Tuning a nanobody against an archaeal transcriptional regulator

Our target is a BlaI/MecI/CopY family transcriptional regulator from a Candidatus Bathyarchaeota archaeon, and the sequence used may be one domain of it. The site spans two helices, a strand and nearby loops, and the binder is a nanobody of 114 residues.

Target sequence: MSSLPFVLDPNKTGFEKVLQDYQIAALKVVWKSKDGGLTSRDVYLQSMEDLEGVRTISRASIINFLNSMCVEGVLSYVEETCKGGTRRRYSPVLNEEGYMKYIARSVIESLLKDFPEQTVEALRESSWLKSGRHFRALTITY

Starting nanobody: QVQLVESGGGLVQAGGSLRLSCAASGSISSAKQVGWYRQAPGKQRELVAAILNIGLINYADSVKGRFTLSRDNAKNTVYLQMNSLKPEDTAVYYCNVTAGRQYWGQGTQVTVSS

Residues are numbered sequentially along each chain, without an antibody numbering scheme. All structures and binding effects here are computed predictions, so experiments might show something different.

On the target, one helix supplies C70, V71 and E72, and leads through G73 to a strand carrying S76, Y77 and V78. A loop presents V93 and L94, and another helix offers K101, Y102, R105, S106 and E109. The starting nanobody sets CDR2 against that loop and the latter helix, CDR1 near target E72 and V93, and CDR3 and part of its framework along the strand. Each mutant is made from the best design so far and compared with it, beginning with this nanobody.

Is the CDR2 mutant G55Y a stronger or weaker binder than the starting design?

Prediction: Much weaker. Binder G55 only grazes target R105, and with tyrosine there the complex can no longer be modelled reliably. Glycine takes little room and permits unusual backbone angles, so a large ring may suit this loop poorly. The mutation is dropped.

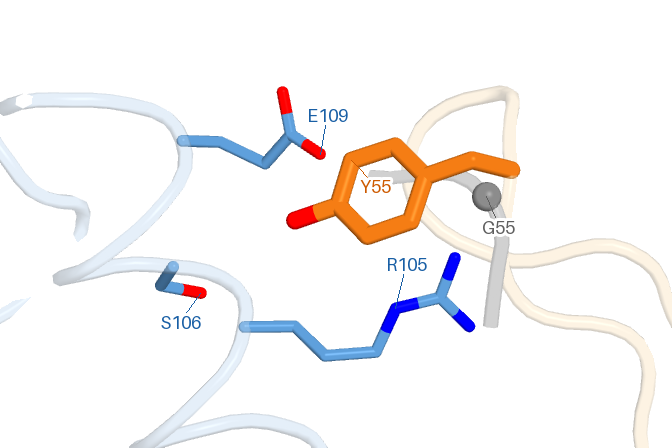
G55Y beside target R105, S106 and E109, with the old side chain in gray, the new one in orange and target residues in blue. Each close-up shows one of several predicted models, with close polar atoms joined by dashes; the text goes by what most predictions agree on, which may be fewer bonds.

Does the mutant with K32R, N53Y and T98I bind less or more avidly than the starting design?

Prediction: Less avidly. Originally binder K32 forms a salt bridge with target E72, while binder N53 brushes target M1 and binder T98 brushes target C70, V71 and G73. The mutant has no dependable placement, so we cannot tell which change does the harm, and we keep none.

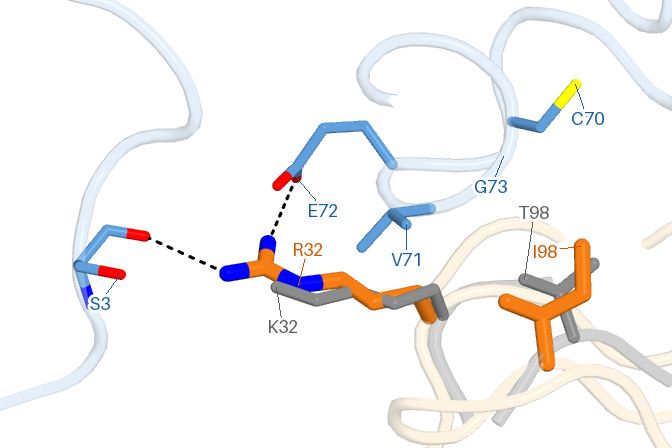
K32R and T98I with target S3, C70, V71, E72 and G73.

How do S30I and I54L together alter the interaction with the target?

Prediction: They diminish it. Binder position 30 makes no steady contact either way. At binder position 54, leucine retains the backbone hydrogen bond and packing with target R105, but trades target Y102 for S106 and E109. The aromatic ring is plausibly a better partner for a hydrocarbon side chain than those polar residues. The starting design stays.

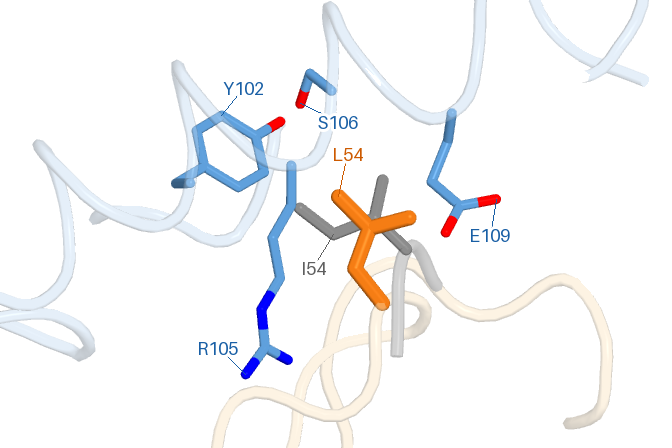
I54L with target Y102, R105, S106 and E109.

Does combining K32R, N53L and I54E weaken or strengthen the association?

Prediction: It weakens it. Binder R32 hydrogen-bonds to target Y102 in place of the salt bridge to E72, and binder L53 finds no steady partner. Binder E54 keeps the backbone hydrogen bond to target R105, but loses isoleucine's packing and gains no salt bridge. Either loss could matter, and the set is discarded.

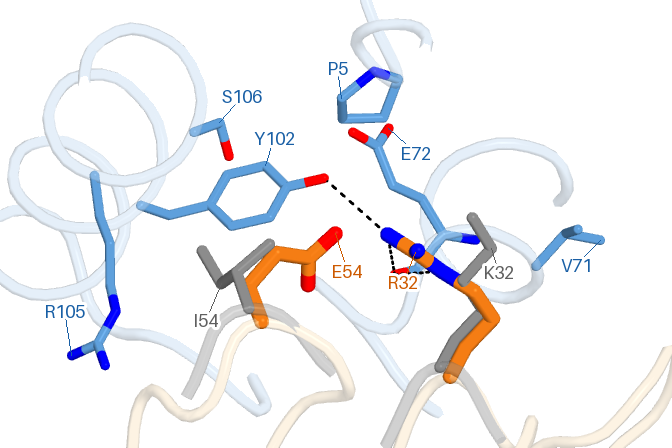
I54E and K32R with target residues including E72, Y102 and R105.

Is the G55D mutant a stronger or weaker binder than the starting design?

Prediction: Weaker. Binder D55 gains a salt bridge with target R105, so the contacts do not explain the result. Perhaps the cost of stripping water from the charges, or of replacing a flexible glycine, outweighs the new pairing. We keep glycine.

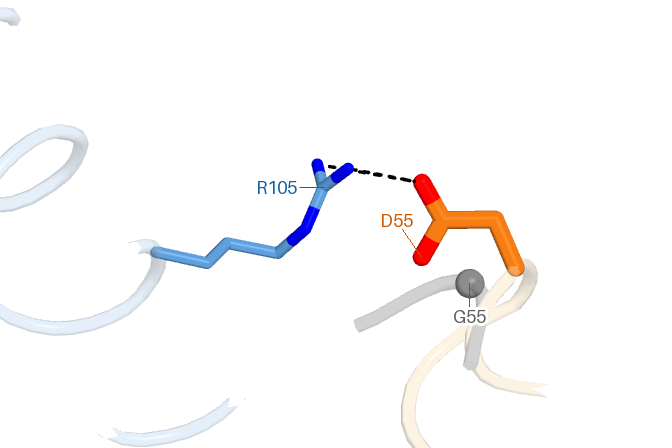
G55D beside target R105, with the old binder laid onto the new pose.

Can you tell whether S30D with G55N binds less or more avidly than the starting design?

Prediction: About equally avidly. Binder position 30 still has no steady contact, while binder N55 makes a backbone hydrogen bond with target R105. Asparagine often adopts backbone shapes typical of glycine, which may be why it is tolerated. With no clear gain, the pair is not carried forward.

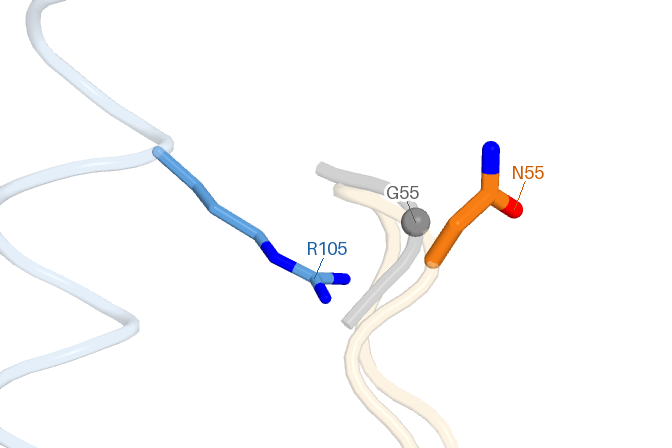
G55N beside target R105.

How does the CDR2 mutation N58S alter the interaction?

Prediction: It enhances it. Binder N58 hydrogen-bonds to the backbone of target V93 and rests against L94. Serine preserves the hydrogen bond and gives up the packing. The contacts alone do not account for the gain, although a shorter side chain might make that bond with less strain. N58S becomes the best design so far.

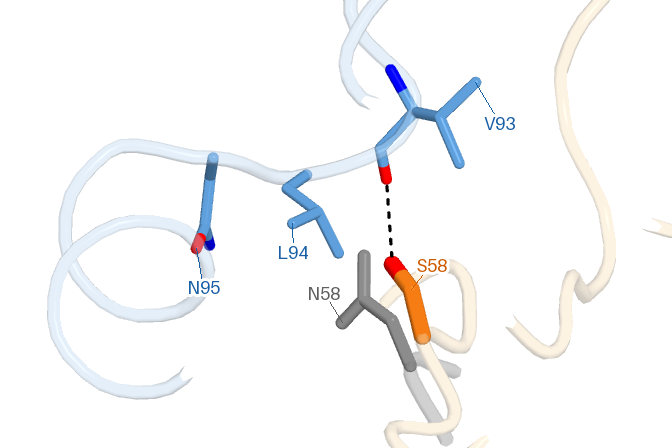
N58S with target V93, L94 and N95.

Does adding T98R and G100F in CDR3 weaken or strengthen the association?

Prediction: It weakens it greatly. Binder T98 lies against target V71, which binder G100 just reaches, and the mutant settles into no trustworthy pose. Two bulky side chains, one of them charged, may be too much for this small nonpolar spot, but their effects cannot be separated. Neither is kept.

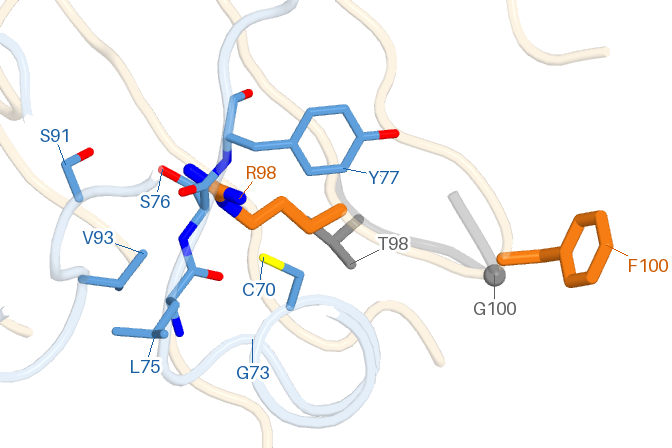
T98R and G100F laid onto the earlier design's pose, with target residues including C70, G73, S76 and Y77.

Is the mutant with G55K and L56V a stronger or weaker binder than the N58S design?

Prediction: Much weaker. Binder L56 nestles against target K101, Y102 and R105, and after the mutations the binding arrangement is uncertain. Valine has less reach than leucine, and lysine at binder position 55 would bring positive charge near target R105. Both are possible causes, and both mutations are dropped.

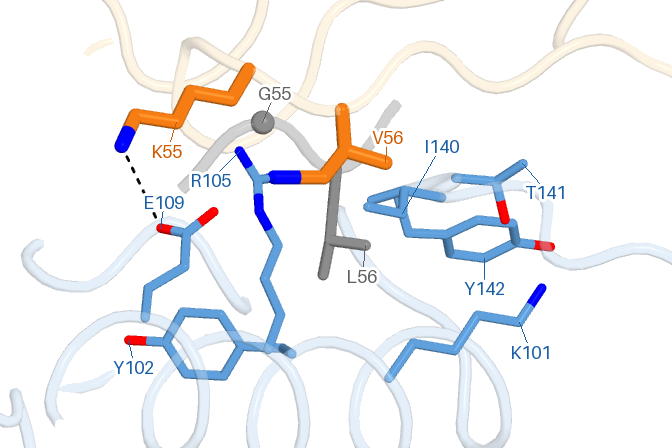
L56V and G55K with target residues including K101, Y102, R105 and E109.

Would the mutant with L56W and Q102F bind less or more avidly than the best design so far?

Prediction: Far less avidly. Binder Q102 lies along target S76 and Y77 and hydrogen-bonds to the Y77 backbone. Phenylalanine's side chain cannot make such a bond, and tryptophan may crowd the target helix where binder L56 fits. No reliable complex emerges to distinguish these ideas, and the N58S design stays.

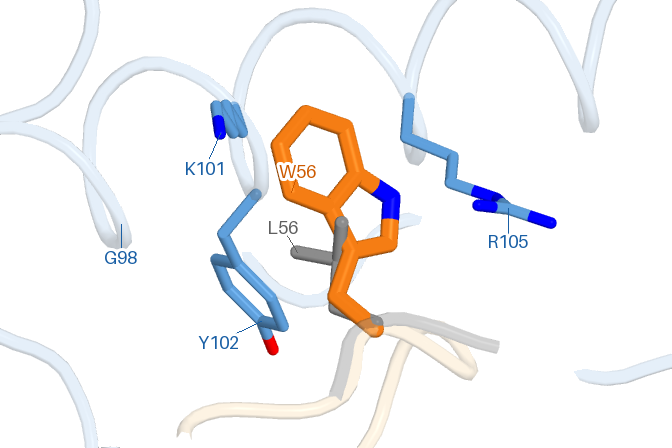
L56W laid onto the earlier design's pose, with target G98, K101, Y102 and R105.

What does G55H do to the interaction between binder and target?

Prediction: It diminishes it greatly. Histidine, like glycine, only skims target R105, while neighboring binder L56 loses its packing against that arginine. Together with G55Y, this suggests that a ring at position 55 disturbs how CDR2 sits. Glycine stays.

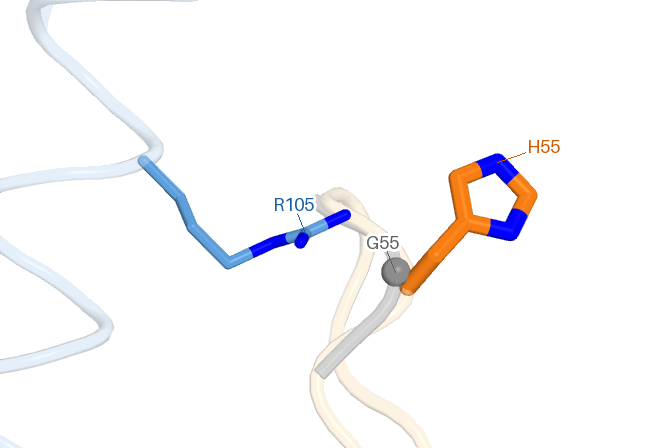
G55H beside target R105.

Do L52I, G55E and L56D together weaken or strengthen the association?

Prediction: They weaken it greatly. Binder L52 normally contacts target L94 and Y102, and binder L56 also leans on that tyrosine. The mutant cannot be placed with confidence. Acids might seem suited to target K101 and R105, but they probably cannot repay the loss of nonpolar packing here. No single mutation can be blamed, and all are set aside.

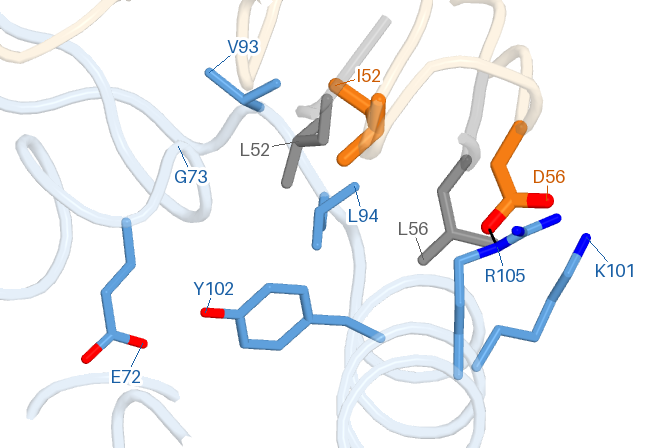
L52I and L56D with target residues including L94, K101, Y102 and R105.

Is the mutant with I54T, G100L and Q102D a stronger or weaker binder than the best design so far?

Prediction: Much weaker. Binder I54 spans target Y102, R105, S106 and E109, and threonine offers less nonpolar surface. The other mutations add bulk near target V71 and put a shorter, charged side chain beside the target strand. Without a credible pose these remain suspicions, and we keep the N58S design.

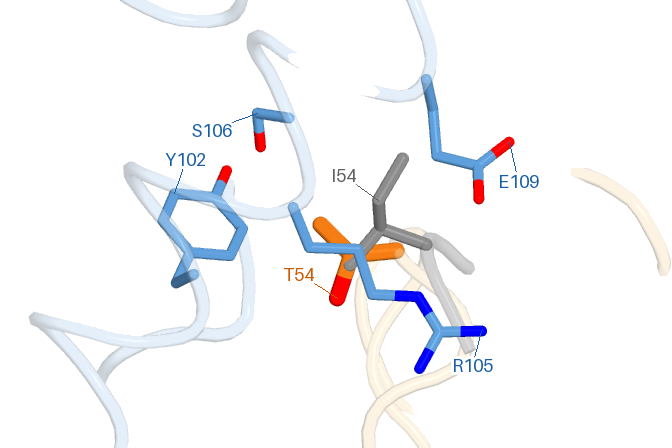
I54T laid onto the earlier design's pose, with target Y102, R105, S106 and E109.

Does the L52T mutant bind less or more avidly than the N58S design?

Prediction: Less avidly. Leucine reaches both L94 and Y102 on the target, whereas the smaller, more polar threonine reaches only L94. Because this mutation comes alone, it points more directly to the value of nonpolar contact with target Y102. It is not retained.

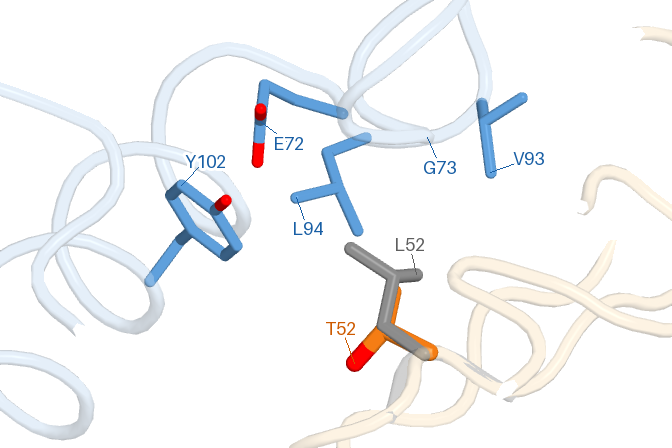
L52T with target E72, G73, V93, L94 and Y102.

How does the combination of Q33I, I54E and T98I alter the interaction?

Prediction: It diminishes it greatly. Beforehand, binder Q33 meets target V93, binder I54 meets the helix around target Y102, and binder T98 meets target V71. The new contacts are too uncertain to read. I54E and T98I have each appeared in another unfavorable set, but never alone, so the cause stays open. All three are dropped.

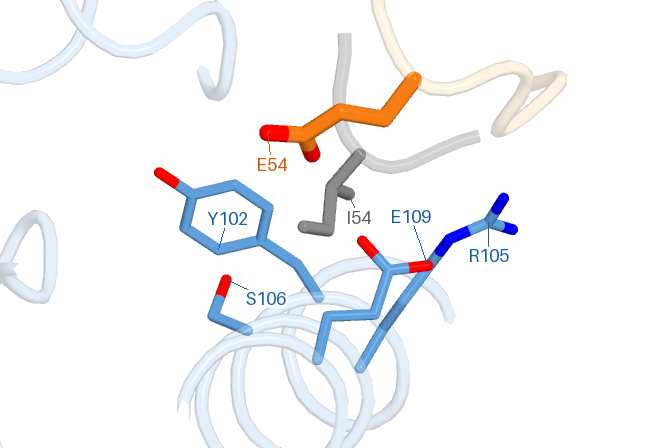
I54E with target Y102, R105, S106 and E109.

Does the mutant with L52F, N53D and S58N weaken or strengthen the association?

Prediction: It strengthens it. Binder F52 retains target L94 and Y102 and extends to G73 and V93. Binder D53 has no steady contact, and the return to N58 restores packing against target L94. Elsewhere, binder Q33, L56 and W104 lose their packing with target V93, R105 and V78, respectively. The broad ring filling a nonpolar hollow is an appealing explanation, though no mutant isolates it. This is now the best design so far, differing from the start by L52F and N53D.

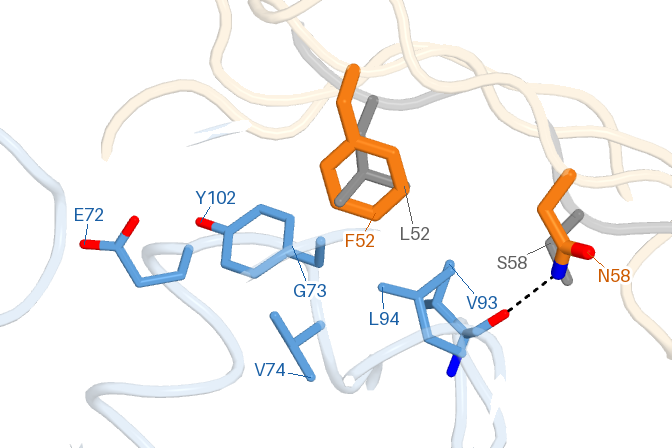
L52F and S58N with target residues including G73, V93, L94 and Y102.

Is the mutant with T98V and Q102L a stronger or weaker binder than this new design?

Prediction: Stronger. Valine resembles threonine without the hydroxyl and maintains the contact with target V71. Binder L102 gives up the hydrogen bond to the target Y77 backbone, but lies against C70 and S76 as well as Y77. Binder K32, Q33 and Y37 gain packing with target E72, G73 and S76, respectively, while binder L56 loses target K101. Modestly sized nonpolar residues may let CDR3 sit more snugly. Both mutations are carried forward and share the credit.

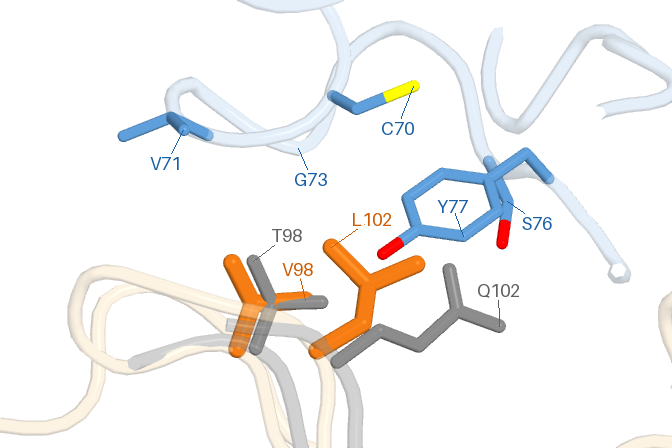
Q102L and T98V with target C70, V71, G73, S76 and Y77.

Would F52N with D53K bind less or more avidly than the best design so far?

Prediction: Far less avidly. The mutant has no convincing pose. A small amide probably cannot replace the ring that bridges target G73, V93, L94 and Y102. Binder D53 has no steady partner, yet reversing its charge could also contribute. Neither mutation is kept.

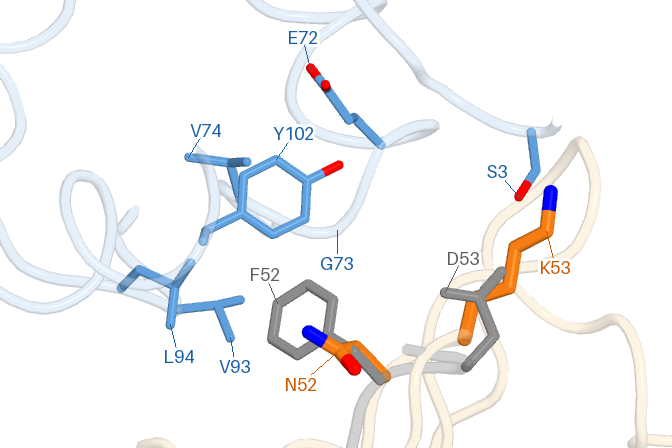
F52N and D53K laid onto the earlier design's pose, with target residues including G73, V93, L94 and Y102.

The best design overall therefore carries L52F, N53D, T98V and Q102L, with position 58 back at asparagine. It is predicted to bind far better than the start, and its interface is modelled with confidence.

Final nanobody: QVQLVESGGGLVQAGGSLRLSCAASGSISSAKQVGWYRQAPGKQRELVAAIFDIGLINYADSVKGRFTLSRDNAKNTVYLQMNSLKPEDTAVYYCNVVAGRLYWGQGTQVTVSS

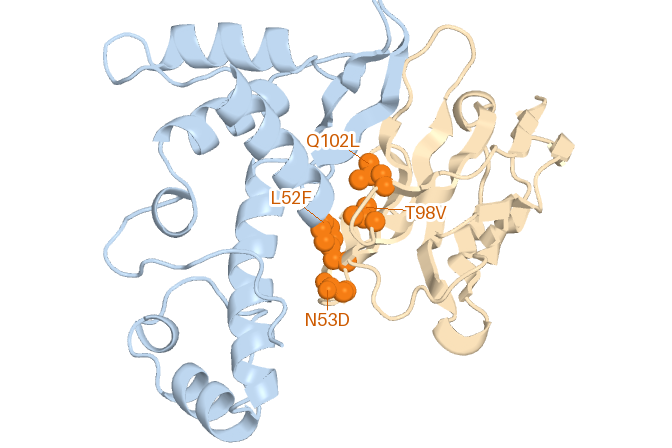
The whole final complex, with the target in pale blue, the binder in pale orange and the side chains that differ from the start as orange spheres.

So what does this target want from a binder? The predictions favor nonpolar CDR2 side chains gathered around target Y102 and L94: an aromatic ring at binder position 52, isoleucine at 54 and leucine at 56. Binder position 58 suits a small polar residue, serine or asparagine, that hydrogen-bonds to the backbone of target V93. In CDR3 they favor valine at 98 against target V71, paired with leucine at 102 against target C70, S76 and Y77. Around these, binder Q33 and Y37 hydrogen-bond to target G73 and S76, and binder K32, Q44, R45 and L47 add packing.

The predictions disfavor rings or charges at binder position 55, where glycine serves well and asparagine appears tolerable, and small polar residues at 52. On the less direct evidence of combined mutations, they also discourage polar replacements at 54 and 56, a change of size at 56 and bulk at 100. Although the target helix carries charges, the predictions favor well-fitted nonpolar packing there over added charge pairing.